Q: How does a binder grip a surface where charged side chains, which favor water, lie beside oily ones that favor burial? The target is a TfoX N-terminal domain-containing protein from Candidatus Staskawiczbacteria, and the binder is a nanobody.

Target: MVKDNSFYKYIIYDVLHNIQGITSKSMFGGWGIYKNGKIFAIIIENELYFKESSGNKKYFEHISSHKFSYDRKGKTIEMAYWLVPEELLENRQEIRELLEISIK

Starting nanobody: EVQLVESGGGLVQAGGSLGLSCSASGLTFSSHSMGWYRQAPGKQREFVARISRDGNTNYADTVKGRFTISRDNAKNTVYLQMNSLKPEDTAVYYCSSVPRSFNVYWGQGTLVTVSS

The two are predicted to dock like this:
Amino acid sequence: MVKDNSFYKYIIYDVLHNIQGITSKSMFGGWGIYKNGKIFAIIIENELYFKESSGNKKYFEHISSHKFSYDRKGKTIEMAYWLVPEELLENRQEIRELLEISIK
Amino acid sequence: EVQLVESGGGLVQAGGSLGLSCSASGLTFSSHSMGWYRQAPGKQREFVARISRDGNTNYADTVKGRFTISRDNAKNTVYLQMNSLKPEDTAVYYCSSVPRSFNVYWGQGTLVTVSS
Repeated sequence: MVKDNSFYKYIIYDVLHNIQGITSKSMFGGWGIYKNGKIFAIIIENELYFKESSGNKKYFEHISSHKFSYDRKGKTIEMAYWLVPEELLENRQEIRELLEISIK
Repeated sequence: EVQLVESGGGLVQAGGSLGLSCSASGLTFSSHSMGWYRQAPGKQREFVARISRDGNTNYADTVKGRFTISRDNAKNTVYLQMNSLKPEDTAVYYCSSVPRSFNVYWGQGTLVTVSS
């Protein structure tokens, strides 16, 4: 798979610009994103997913987001990571507020 | 108690226009992101439009150029102007409100029927 880092750079250097404690780690198929050493998001196939938390689950359900999933041995495996919609990425204030409730 | 009350729905001919409004109470309106969703019979509820607290707007591709969302913080009201209506726009339209806590609130919905 050819890895295109343009979306990753957009997330790290634009969307999450100046947020303290943000680190990232390359993973098979994408990136893990951490706040103060704790994973809260992944980037896979040019999409951002936030790890499910008690603070963000109802929001993602109400906007009809979906969890990242993949197929293995004829089964669909769902990970507890919700797609962050593109419209939210365009509003830094709102994405930062969602991040804060997501990591609590 | 938070309440969102949609109004302005009805029957309109294809090609026509209709304006929806949503009055909000029990909340600090200026601190909420506001939106419109719609649900046609037998389909999932789908995003239509949103307007952020600072006035930035986003639209579903299917309505861009035809629908306009706006807000009046003094009246605690969000609007959806719908132009060039098509039969496929027929749905129950729901107002939504998202505070900084991300606890989403919904209105009861208003029916829009577009006849061919």

A: It starts with both kinds of chemistry. Numbered sequentially along each chain, binder R50 forms a salt bridge with target E94, and binder R53 and R100 pair with target E97. In the binder's CDR3 loop, F102 and V104 rest against a patch around target Y59. All structures and effects here are computed by a prediction model, not measured.

Q: What does the first step, V to M at binder position 98, do?

A: It is predicted to destabilize the complex severely. V98 only grazes target Y59, yet methionine leaves no reliable pose. The longer side chain may not fit, and the starting design remains the baseline.

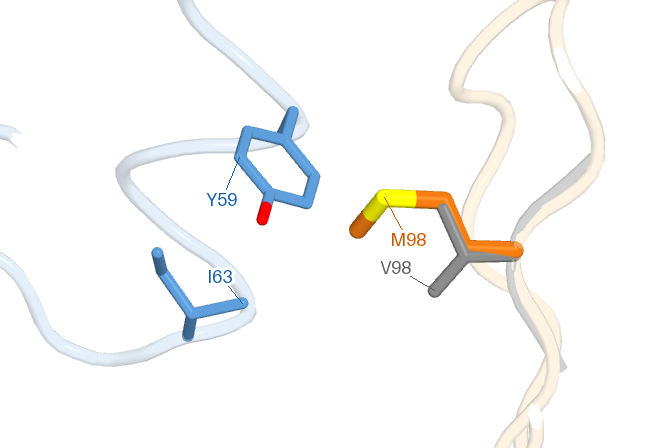
V to M at position 98, overlaid on the earlier pose near target Y59 and I63, with the old side chain gray, the new orange and target residues blue. In every panel, a dashed line is a polar contact in that particular model; only those that persist from model to model count as bonds in the text.

Q: What about S to F at position 52, R to P at 53 and F to A at 102?

A: That variant is far less likely to bind, by the model. It removes R53's salt bridge and the ring lying against target Y59, E94, E97 and L98, while adding bulk near target N91. Any of these could be responsible.

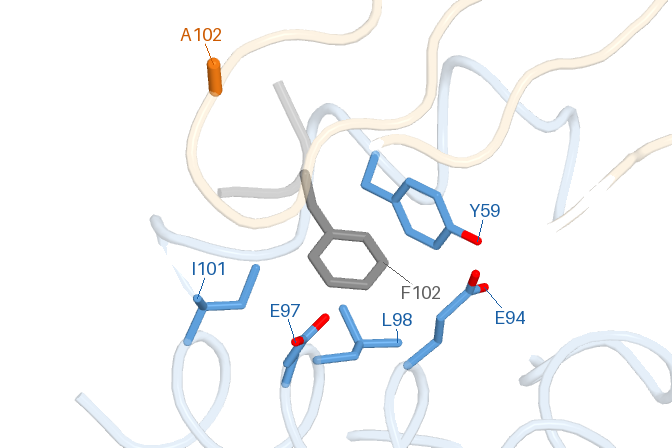
F to A at position 102, overlaid on the earlier pose near target Y59, E97 and L98.

Q: And R to T at position 100 with S to Q at 101?

A: The pair is predicted to destabilize the complex greatly. Threonine cannot replace the salt bridge to target E97, while S101 only brushes target I101. This step cannot separate their effects.

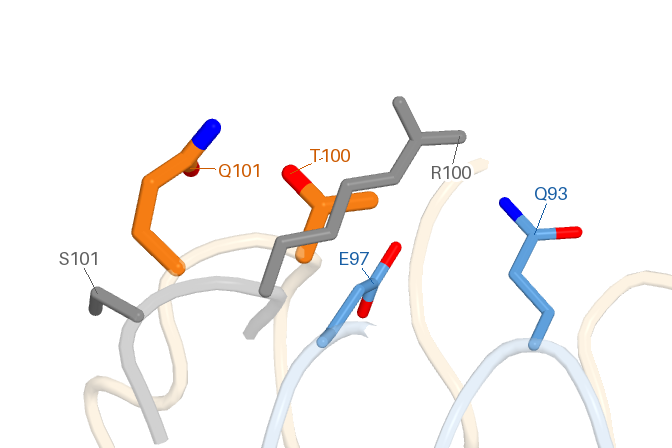
R to T at position 100 and S to Q at 101, with target Q93 and E97.

Q: What if R to T at position 100 comes alone?

A: Binding is again far less likely, by the model. This edit is enough to lose a dependable pose, suggesting that arginine's reach and positive charge matter beside target E97.

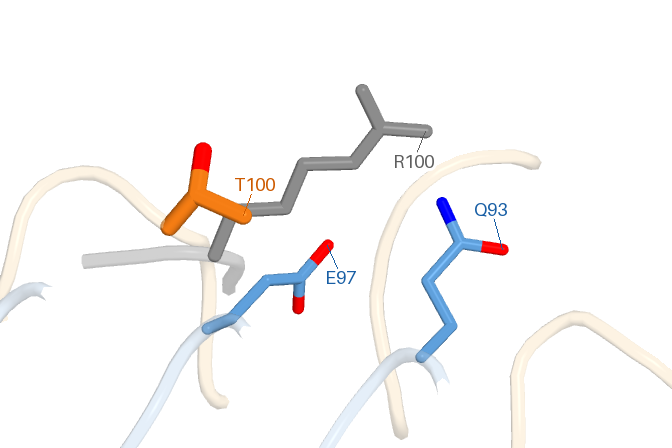
R to T at position 100, with target Q93 and E97.

Q: How does Y to S at position 105 fare?

A: It is predicted to stabilize the complex, and S105 enters the baseline. Neither residue touches the target consistently, so the contacts don't explain the gain.

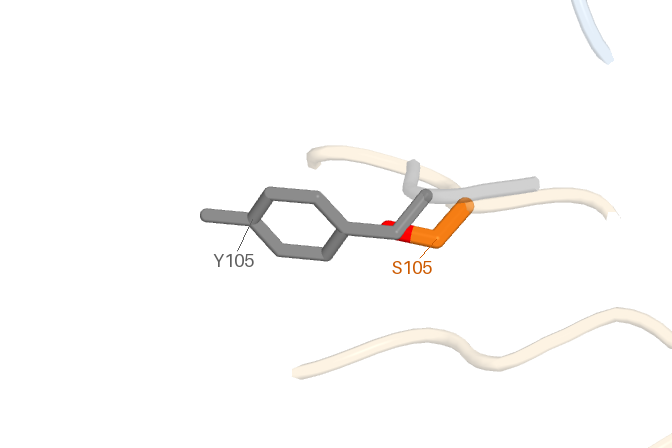
Y to S at position 105, with no target residue close enough to draw.

Q: Next, S to D at position 52 and F to S at 102?

A: By the model, this design is much less likely to bind. Serine cannot cover target Y59, L98 and I101 as F102 does, and aspartate brings negative charge near target E94. Both may contribute.

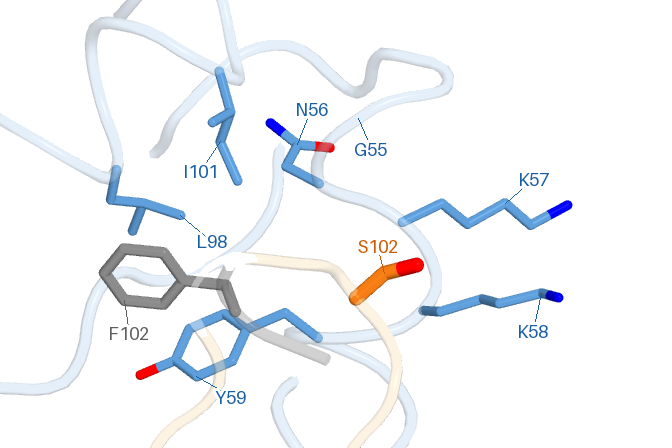
F to S at position 102, overlaid on the earlier pose near target Y59, L98 and I101.

Q: What of S to L at position 31, H to D at 32 and S to Y at 105?

A: Together they are predicted to destabilize the complex sharply. None of the replaced residues has a steady target contact to explain this. The starting design holds a pose with Y105 and this variant doesn't, which implicates the CDR1 edits at 31 and 32.

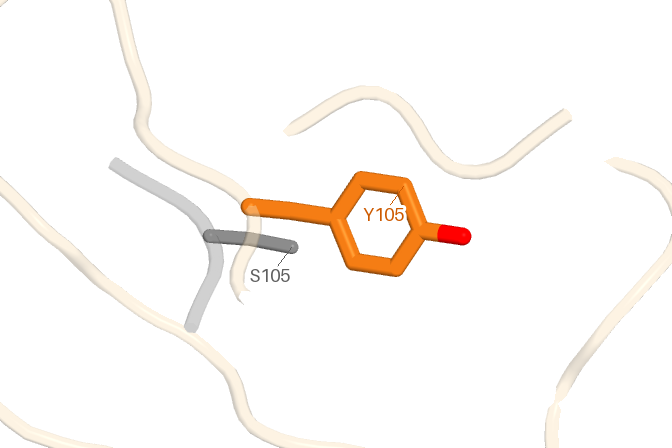
S to Y at position 105, with no target residue within drawing range.

Q: Suppose the edits are R to H at position 53, N to R at 58 and F to R at 102?

A: The model makes binding far less likely. Mostly neutral histidine is a poor partner for target E97, N58's hydrogen bond to target E90 is put at risk, and a charge replaces the ring beside target L98. An acidic target apparently doesn't welcome arginine just anywhere.

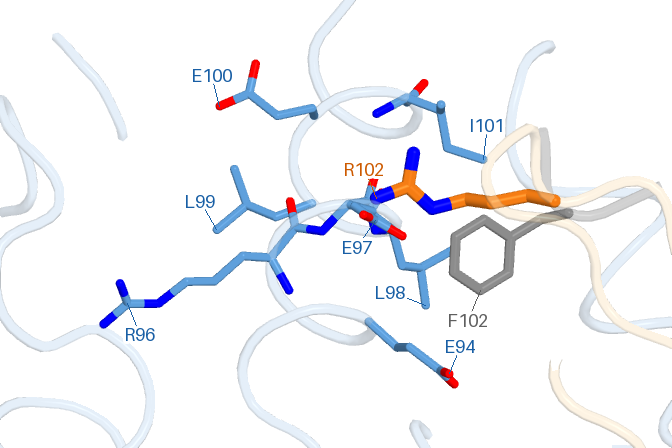
F to R at position 102, overlaid on the earlier pose near target E94, E97, L98 and I101.

Q: And N to I at position 58 with F to L at 102?

A: This step is predicted to destabilize the complex greatly. Isoleucine's side chain cannot hydrogen-bond to target E90, and leucine offers target Y59 no aromatic face. Either could cost the pose.

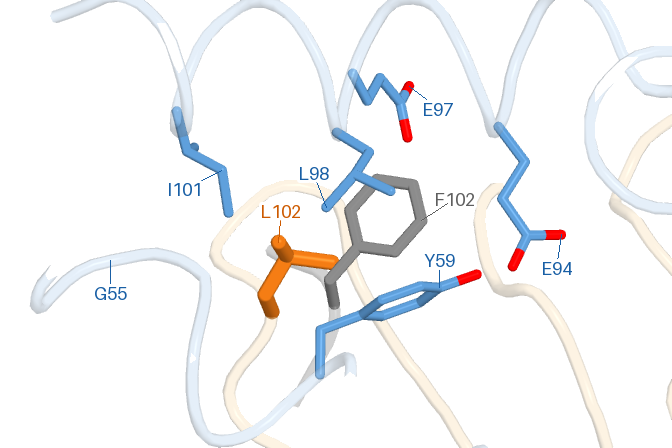
F to L at position 102, with target G55, Y59, L98 and I101.

Q: What does F to L at position 102 do by itself?

A: It too leaves the nanobody far less likely to bind, by the model, with no convincing placement. Being oily seems insufficient: the patch around target Y59, L98 and I101 probably needs the size and flatness of the ring.

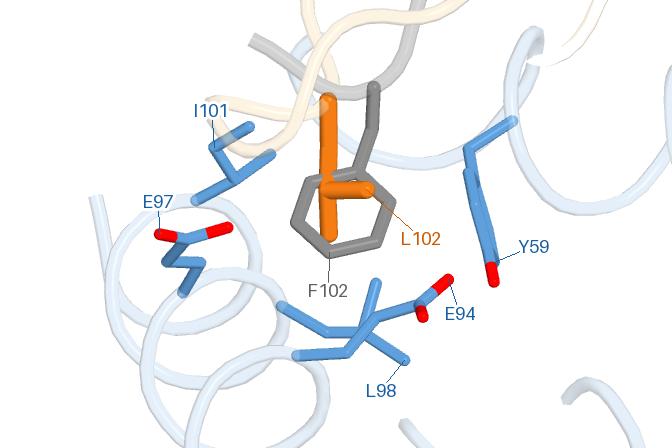
F to L at position 102, with target Y59, E94, E97, L98 and I101.

Q: How about R to N at position 50, S to T at 52 and V to F at 104?

A: A large destabilization is predicted. Asparagine lacks the charge and length with which R50 pairs with target E94 and lies along E87. Phenylalanine may also crowd target Y59 and H62, but no edit is isolated.

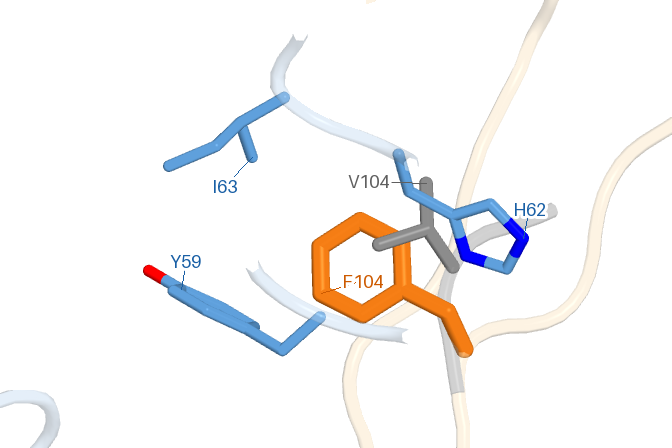
V to F at position 104, with target Y59, H62 and I63.

Q: What happens with S to T at position 33 and V to P at 104?

A: This design is more likely to bind, by the model, and becomes the baseline. T33 hydrogen-bonds to target E94, which serine only skims. P104 keeps valine's contacts with target Y59 and H62 and adds K58, perhaps while stiffening the loop.

Elsewhere, binder Y37 settles against target I63, binder R45 gains a backbone hydrogen bond to target S64, and binder S96 hydrogen-bonds to target H62. Binder F102 loses its packing against target E94 and I101. The interface seems to shift, and neither edit can take sole credit.

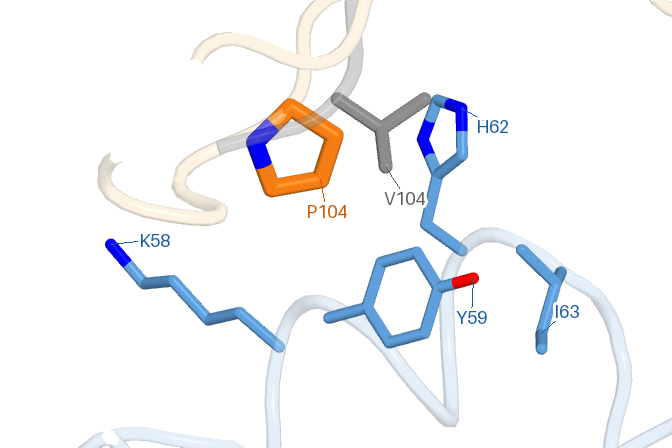
V to P at position 104, with target K58, Y59, H62 and I63.

Q: Then R to M at position 50, S to D at 96 and R to H at 100?

A: They are predicted to destabilize the complex severely. The salt bridge to target E94 goes, as does the serine bonded to target H62, while R100 makes only glancing contact in this baseline. Removing arginines and adding an acid plausibly suits this acidic surface poorly.

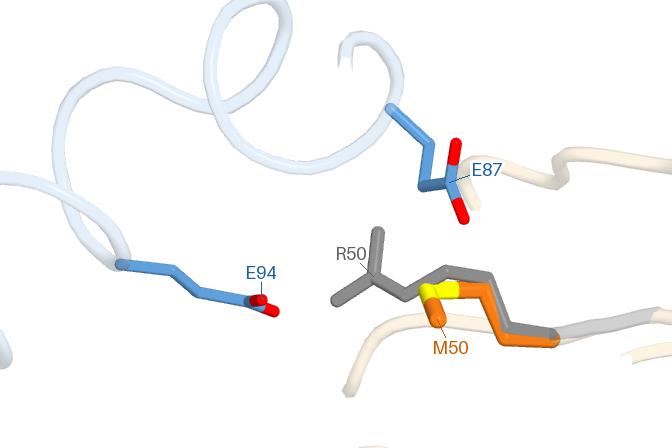
R to M at position 50, overlaid on the earlier pose near target E87 and E94.

Q: And R to W at position 100 with F to N at 102?

A: Binding becomes much less likely, by the model. Small, polar asparagine replaces the ring against target Y59, E97 and L98. That fits the earlier losses at 102, though tryptophan's bulk could contribute.

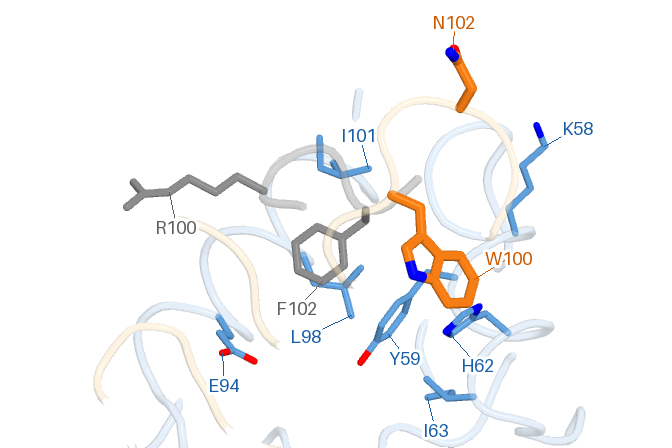
R to W at position 100 and F to N at 102, overlaid on the earlier pose near target Y59, H62 and L98.

Q: What comes of N to Y at position 103?

A: It is predicted to destabilize the complex, so N103 stays. Tyrosine lies against target K58, which asparagine only brushes. The added contact brings no benefit and doesn't explain the loss.

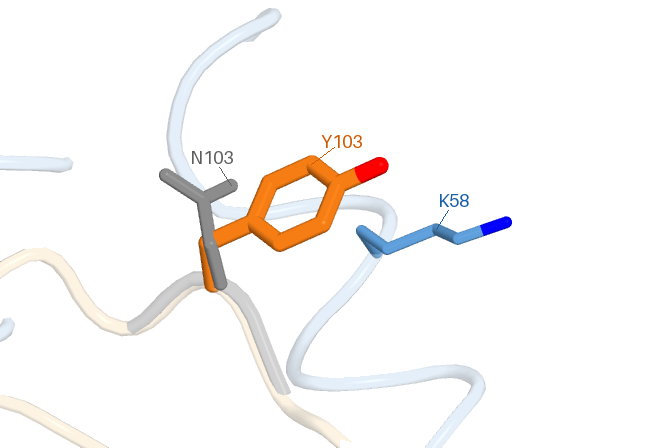
N to Y at position 103, with target K58.

Q: What about S to V at position 101 and P to Y at 104?

A: The variant is far less likely to bind, by the model. S101 has little contact to lose, whereas P104 nestles against target K58, Y59 and H62. Tyrosine may be too large there, although valine could also disturb the loop.

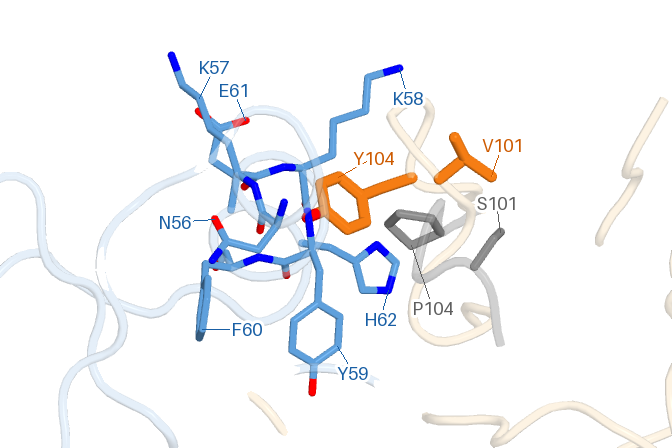
P to Y at position 104 and S to V at 101, overlaid on the earlier pose near target K58, Y59 and H62.

Q: And S to A at position 52 with S to D at 96?

A: This step is predicted to destabilize the complex greatly. S52 only skirts target N91 and E94, while S96 hydrogen-bonds to target H62. Burying aspartate's charge there may be costly, but the edits come together.

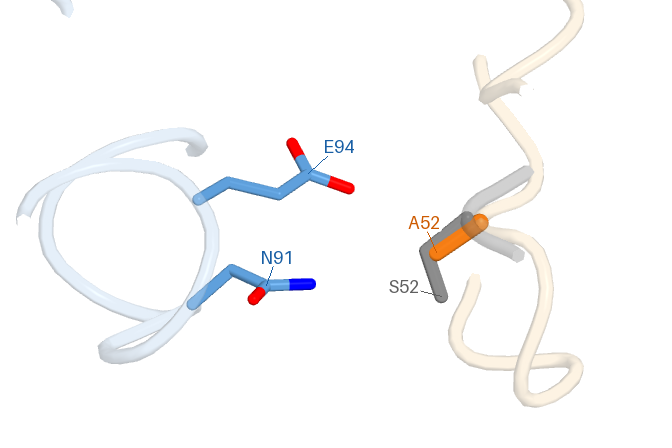
S to A at position 52, overlaid on the earlier pose near target N91 and E94.

Q: How does R to L at position 53 turn out?

A: By the model, it makes binding far less likely. Leucine loses the salt bridge to target E97 and finds no lasting contact, while binder F47 and R50 stop packing against target E87. The charge pair may help seat the neighboring surface.

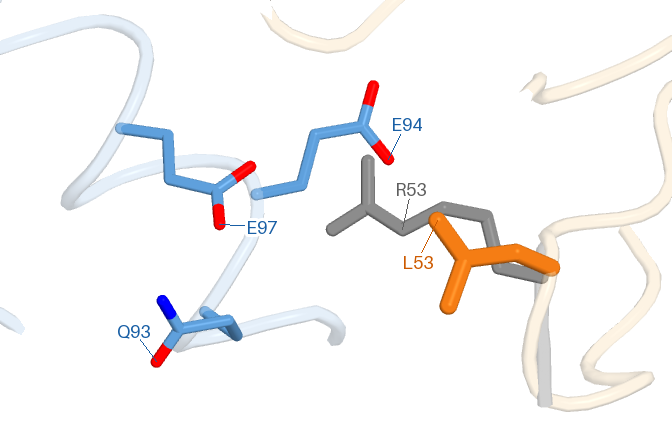
R to L at position 53, with target Q93, E94 and E97.

Q: What about S to A at position 52, N to S at 56 and S to N at 101?

A: These are predicted to stabilize the complex, and all enter the baseline. A52 keeps serine's light contacts, S56 now brushes target N91, and N101 grazes target G55 as well as I101. Such faint contacts hardly explain the gain. Since alanine is tolerated here, D96 looks the likelier cause of the loss when those edits are paired.

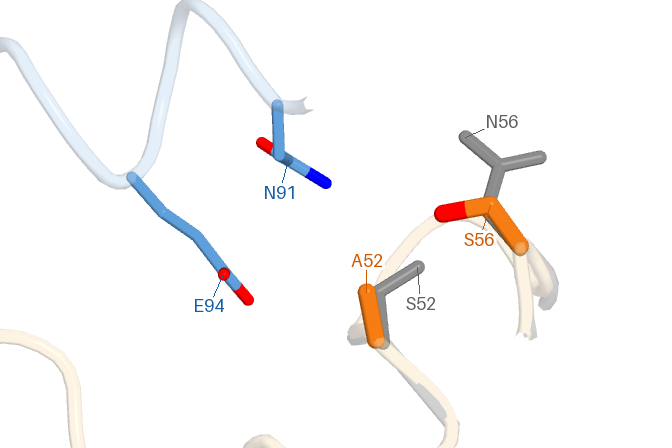
S to A at position 52 and N to S at 56, with target N91 and E94.

Q: Which design comes out best overall?

A: This latest baseline, which carries T33, A52, S56, N101, P104 and S105. It is far more likely to bind than the starting design, by the model, though its interface is predicted with only moderate confidence.

Final nanobody: EVQLVESGGGLVQAGGSLGLSCSASGLTFSSHTMGWYRQAPGKQREFVARIARDGSTNYADTVKGRFTISRDNAKNTVYLQMNSLKPEDTAVYYCSSVPRNFNPSWGQGTLVTVSS

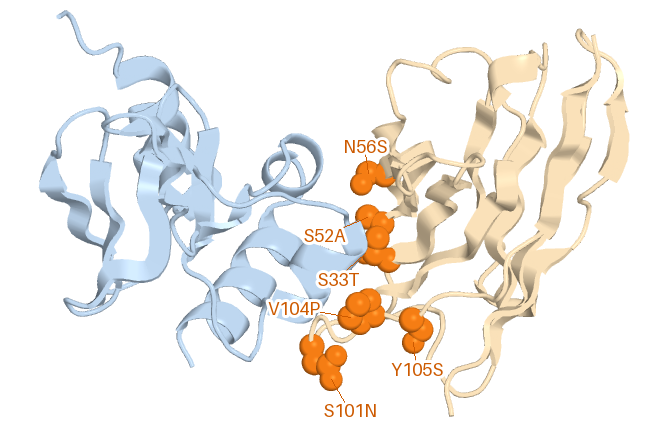
The whole final complex, with the target pale blue, the binder pale orange and side chains that differ from the start as orange spheres.

Q: So what does this target want from a binder?

A: The predictions favor long, positive side chains facing its glutamates: binder R50 at target E94, and binder R53 and R100 at target E97. They also favor phenylalanine at 102 against target Y59 and L98, with compact V98 and P104 nearby. Single edits support R53, V98, R100 and F102, while the case for R50 and P104 rests on combined steps.

Around these, the favored design places hydrogen bonds from binder T33 to target E94, binder N58 to target E90, binder N103 to target K58, and binder S96 and W106 to target H62. The predictions argue against removing those arginines, replacing the ring at 102 even with leucine, or putting methionine at 98 or tyrosine at 103. Less certainly, they disfavor aromatic bulk at 104 and an acid at 96.